Target, a galectin from Biomphalaria: MTLCVKIAGQGCLQKDAKCEQLAEFEIPAALEVGQKVSYIGTPERDAEEFCVYLVNKQGDVALSVQVDFQKNIVTLDYKRSDASARSHQLTFDDTSLPFSRGIPFKLGIEVLKDEYKLSVTGQHLAYLNHRVKPTTVTTMKVKGDVKTKELRLG

Starting minibinder, 82 residues: MSEKEKIELAREFLGLYPKELAQIIEDQIKEDKDKDLKRIQKLVFQRFAAFIRERGVEVEDMTPTRKVIQEYVKEALERARQ

The starting binder engages the galectin mainly through helix 3. Binder K35, K38, R39 and K42 meet the target loop at D94–L97, while L43, Q46, R47 and A50 follow the stretch from target P98 to P104. Farther along, binder R53 and E54 reach strand residues I40, K106 and K149 of the target. All structures and binding effects described here are computed, not measured.

## Mutant 1: Q46L and R53E

In helix 3, Q46 hydrogen-bonds to target S100 and the P98 backbone and touches I103, while R53 rests against target I40 and K106. The pair of mutations is predicted to be severely damaging. No reliable pose emerges. Leucine cannot make the glutamine's hydrogen bonds, a plausible cause, though R53E may contribute.

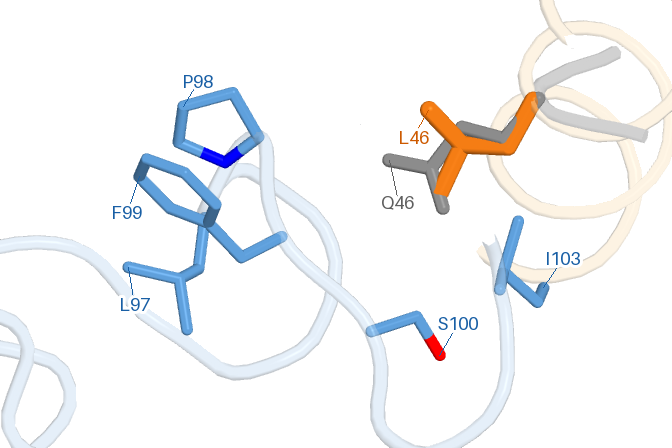
Q46L near target P98, S100 and I103, with the old side chain gray, the new one orange and target residues blue. Dashes in these pictures mark polar contacts in a single prediction; the discussion ignores those that don't recur across predictions.

## Mutant 2: R53M and R79K

R53 again gives up its place against target I40 and K106; R79, in helix 4, has no stable target contact. This mutant is predicted to bind much better and becomes the current lead. M53 lies against target P104, F105 and K106, while K79 makes no lasting contact. Binder V59 now touches target T121, binder E60 forms a salt bridge with target K106, and binder R66 hydrogen-bonds to target Q123, although binder L43 loosens from target I103. Methionine probably suits this largely nonpolar patch and removes a positive charge beside K106, but it is not tested alone.

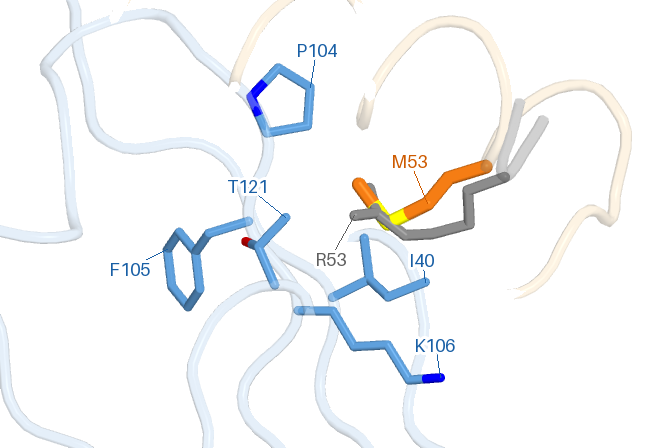
R53M with target I40, P104, F105 and K106.

## Mutant 3: R39E and K42R

Binder R39 forms a salt bridge with target D94, and binder K42 hydrogen-bonds to the target backbone at D94 and L97 while touching T95. The modelled interaction gets far weaker. The complex cannot be placed with confidence. Glutamate may repel D94, and arginine's broad tip may fit poorly among backbone oxygens that accommodate lysine.

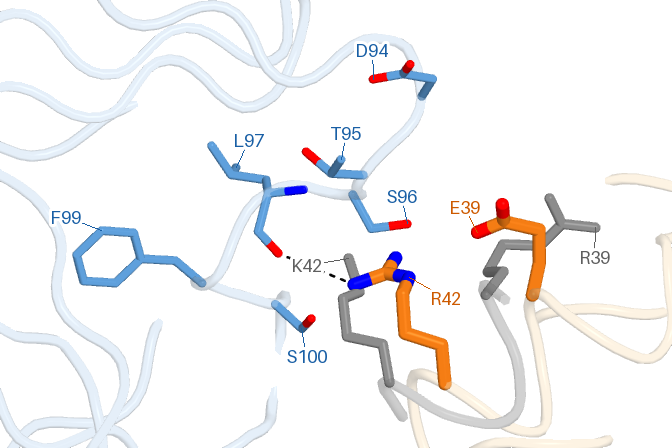
R39E and K42R beside target D94, T95 and L97.

## Mutant 4: V59F and R66Y

V59, in the loop before helix 4, touches target T121, and R66, within that helix, hydrogen-bonds to target Q123. Together the mutations are predicted to weaken binding greatly. F59 contacts target T121 and G122, Y66 only grazes Q123, and binder E60 loses its salt bridge to target K106. The bulky phenylalanine may displace the loop, although the two effects are not separated.

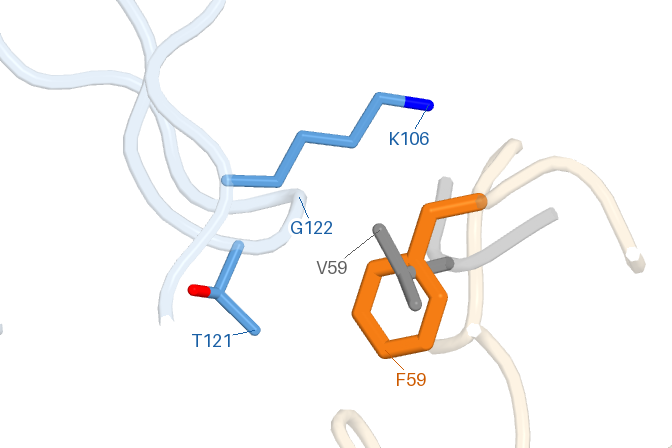
V59F with target K106, T121 and G122.

## Mutant 5: K42G and Q46E

These helix 3 residues supply hydrogen bonds to the target loop from D94 to S100. Replacing both is predicted to be very harmful. There is no dependable pose. Glycine removes the lysine's amine and may destabilize the helix, while glutamate probably cannot substitute for glutamine as a donor to the target P98 backbone.

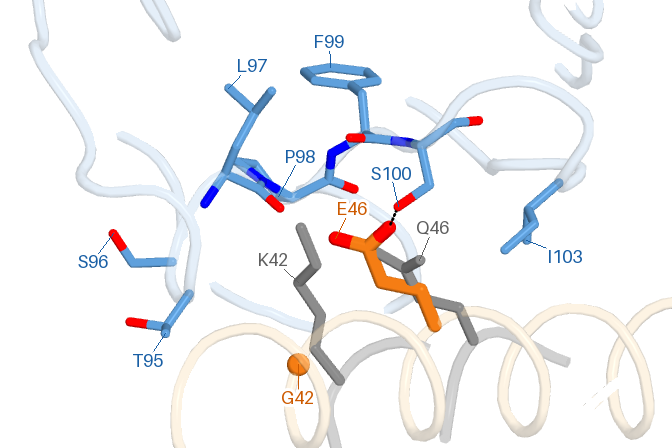
K42G and Q46E along target L97, P98 and S100.

## Mutant 6: L9A

L9 sits in helix 1 without a steady target contact. The mutation is predicted to be advantageous, and the current lead now carries it. A9 also stays off the interface, but binder F45 gains contact with target T121 and Q123, and the binder M62 backbone hydrogen-bonds to that of target G122. Binder K35, V59 and E60 lose their respective contacts with target T95, T121 and K106. The effect is presumably indirect, perhaps through altered helix packing.

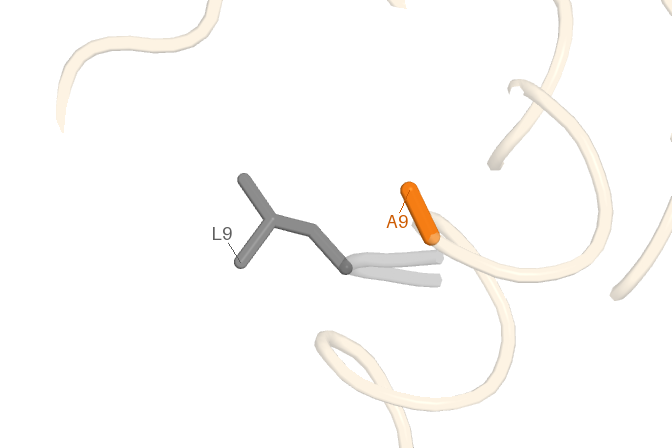
L9A, with the old binder laid onto the new pose and no target residue close enough to draw.

## Mutant 7: K38R and L43A

In helix 3, K38 touches target T95, and L43 only brushes target S100 and I103. The mutations are predicted to be tolerated, with no clear gain, so the current lead stands. R38 adds a hydrogen bond to T95, A43 just reaches I103, and binder V59 regains target T121. Both positions seem to allow some latitude.

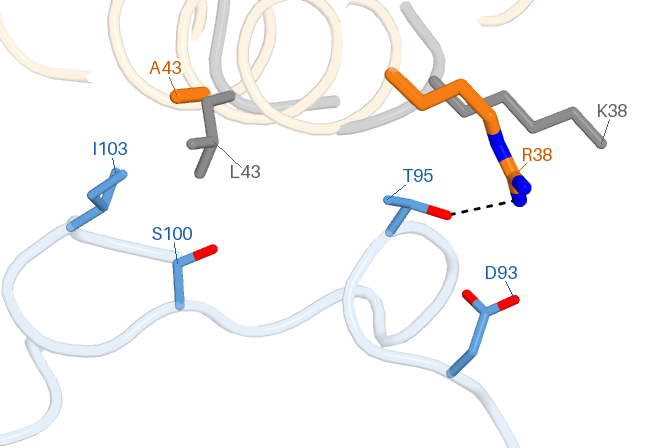
K38R and L43A near target T95, S100 and I103.

## Mutant 8: R47K

Binder R47 leans on target I103 from helix 3. Predicted binding is essentially unchanged, and the mutation is not kept. K47 retains the contact, suggesting that the aliphatic stem common to both residues is what meets the isoleucine.

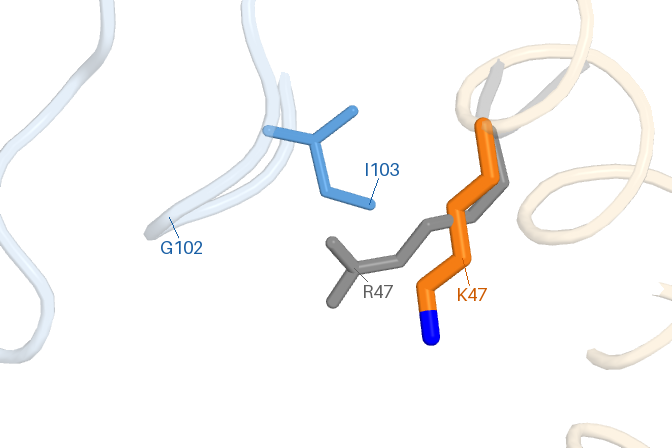
R47K next to target G102 and I103.

## Mutant 9: F45L and M62Q

F45, in helix 3, contacts target T121 and Q123. M62, in helix 4, lies against target G122 and makes backbone hydrogen bonds with G122 and Q123. The mutant is predicted to bind far worse. L45 has no persistent contact, Q62 hardly reaches G122, and binder T63 loses a hydrogen bond to target Q123, although binder V59 regains target T121. Large nonpolar side chains may be needed to seat the binder on this target turn.

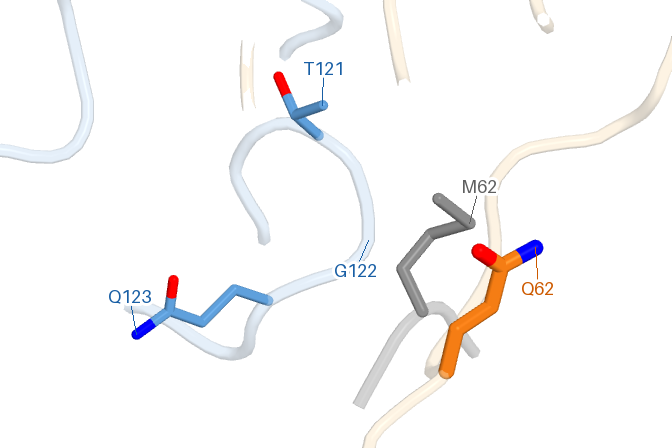
M62Q beside target T121, G122 and Q123.

## Mutant 10: R39K and L43D

In the current lead, R39 only skims target T95, and L43 sits lightly against target S100 and I103. The combination is predicted to be highly damaging. K39 remains marginal, yet D43 hydrogen-bonds to S100 and contacts I103, and binder K42 and Q46 add hydrogen bonds to the target backbone at F99 and S100. These gains do not explain the result; partly burying a charge beside I103 may cost more than they return.

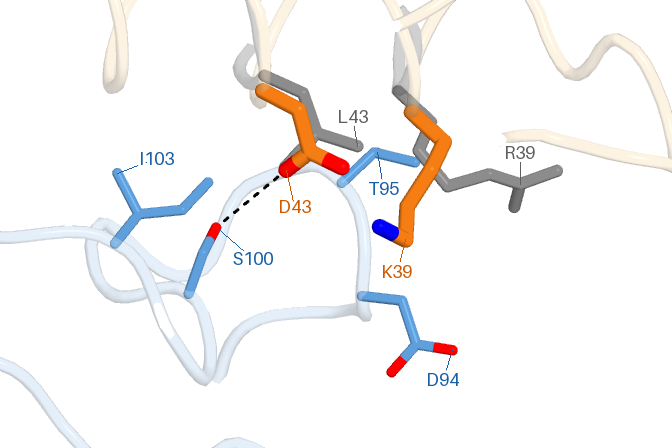
R39K and L43D near target T95, S100 and I103.

## Mutant 11: D36Q

D36, in the loop before helix 3, makes only glancing contact with target T95. This single mutation is predicted to weaken binding sharply. Q36 loses that contact, while binder V59 engages target K106 and T121 and binder E60 pairs with K106 again. The contacts give no clear explanation, but aspartate may help shape the start of helix 3.

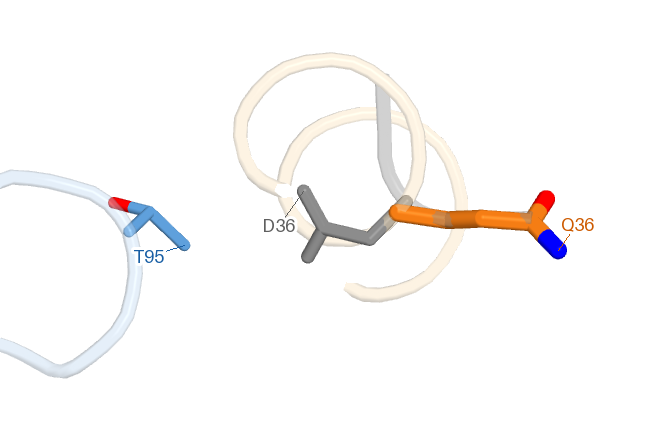
D36Q near target T95.

## Mutant 12: T65V and R66L

In helix 4, T65 has no steady target contact, while R66 touches and hydrogen-bonds to target Q123. The pair is predicted to be harmless but no improvement, and is not retained. V65 stays off the interface and L66 scarcely meets Q123, so the arginine's hydrogen bond appears dispensable.

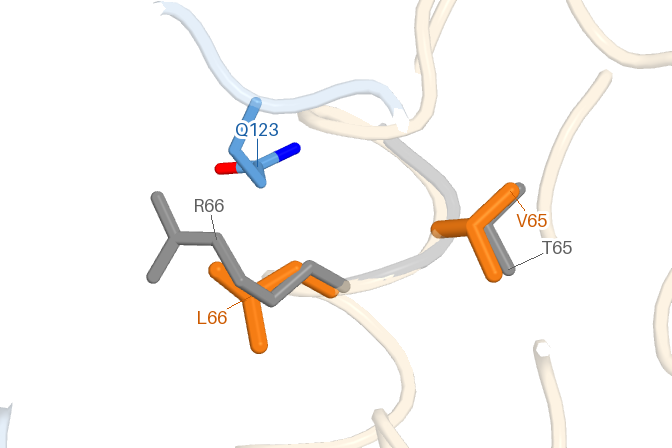
T65V and R66L with target Q123.

## Mutant 13: F45I and R66E

Binder F45 rests against target T121 and Q123, and binder R66 hydrogen-bonds to Q123. With both replaced, the modelled interaction gets weaker. I45 has no lasting contact, E66 only grazes Q123, and binder T63 loses its hydrogen bond to that residue. Since mutant 12 tolerates losing R66, the missing aromatic ring is the likelier cause, though the new negative charge may matter.

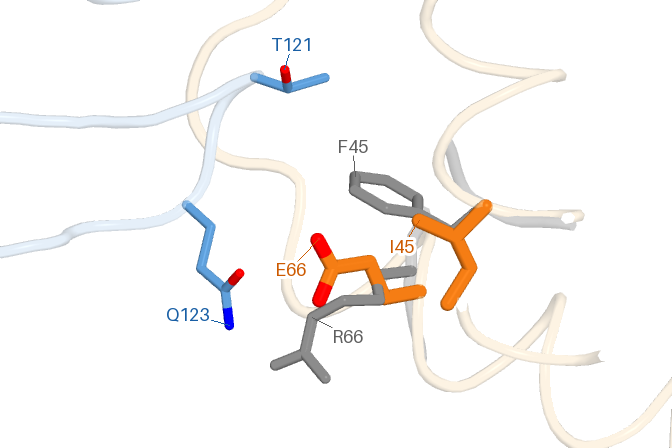
F45I and R66E facing target T121 and Q123.

## Mutant 14: P18A and K19D

Neither of these helix 2 residues contacts the target consistently. The mutant is predicted to bind about as well as the current lead, which stays in place. A18 and D19 also remain off the interface, which probably accounts for the indifference.

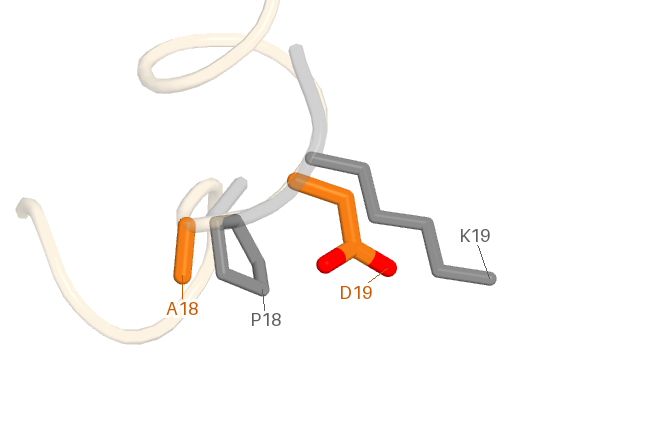
P18A and K19D, with no target residue close enough to draw.

## Mutant 15: D36T

Binder D36, at the fringe of target T95, now becomes threonine. The mutation is predicted to be strongly harmful. T36 has no stable contact, although binder K35 regains target T95 and binder V59 engages target K106 and T121. As with glutamine, the contacts do not account for the loss, and the aspartate's charge or its influence on the loop may be responsible.

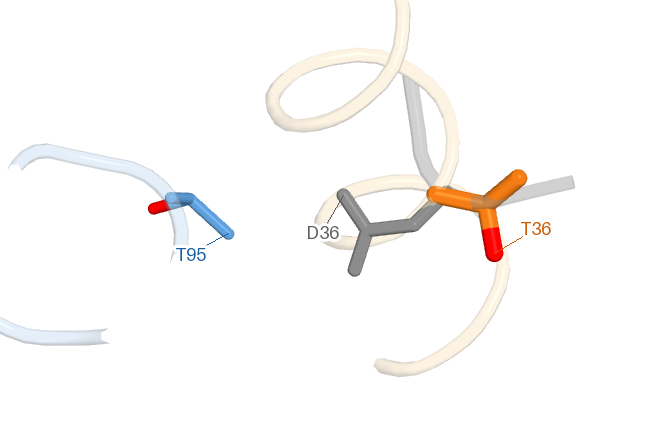
D36T near target T95.

## Mutant 16: R47K and E58L

Binder R47 touches target I103, and binder loop residue E58 forms salt bridges with target K106 and R152. The modelled interaction stays about the same, and neither mutation is kept. K47 preserves its contact, whereas L58 only brushes K106 and R152. Because R47K alone is neutral, the salt bridges seem to add little, perhaps because they are exposed to water.

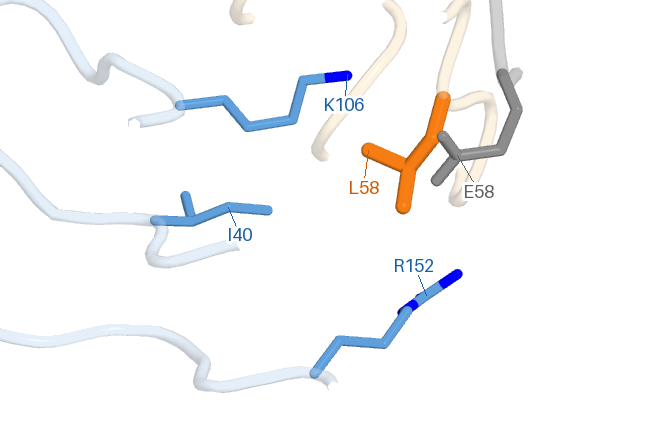
E58L near target I40, K106 and R152.

## Mutant 17: L16K and R66Y

L16, in helix 1, lacks a steady target contact, and R66 touches and hydrogen-bonds to target Q123. This mutant is predicted to strengthen binding and becomes the current lead. K16 stays off the interface, while Y66 lies against Q123. Binder V59 gains a backbone hydrogen bond to target K106 and contact with T121, and binder E60 recovers its salt bridge to K106; binder T63 loses its hydrogen bond to Q123. The tyrosine ring may suit the glutamine's flat amide, but neither mutation is isolated. The result hints that V59F causes the loss in mutant 4, although the backgrounds differ.

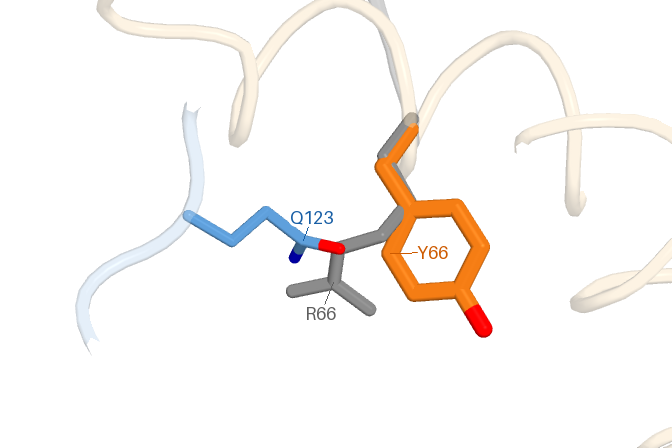
R66Y with target Q123.

## Final design and target preferences

Mutant 17 is the best design overall, carrying L9A, L16K, R53M, R66Y and R79K. It has a confidently modelled interface and is predicted to bind far better than the start.

Final sequence: MSEKEKIEAAREFLGKYPKELAQIIEDQIKEDKDKDLKRIQKLVFQRFAAFIMERGVEVEDMTPTYKVIQEYVKEALEKARQ

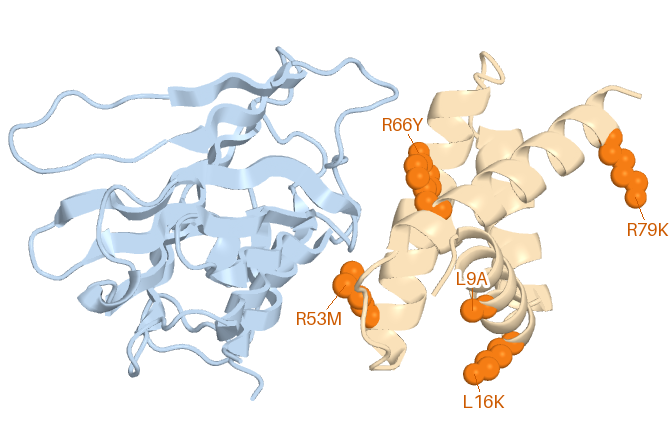
The final complex, with the target pale blue, the binder pale orange and side chains that differ from the start shown as orange spheres.

The predictions favor a binder that offers hydrogen-bond donors to the target's D94–S100 loop, here K42 and Q46, although neither is mutated alone. Nonpolar surface suits the adjoining patch: binder R47 or K47 against target I103, binder A50 against P104, and binder M53 against I40, P104 and F105. At the target's T121–Q123 turn, they favor an aromatic F45, a small V59, backbone hydrogen bonds from D61 and M62, and Y66 in the company of K16. Acidic binder residues complement target K106 and R152, though E58 appears replaceable.

The predictions argue against replacing binder D36, despite its minimal contact. With less certainty, because the mutations are paired, they also disfavor acidic residues at binder positions 39, 43 and 46, smaller aliphatic residues at 45, glutamine at 62 and a bulky ring at 59.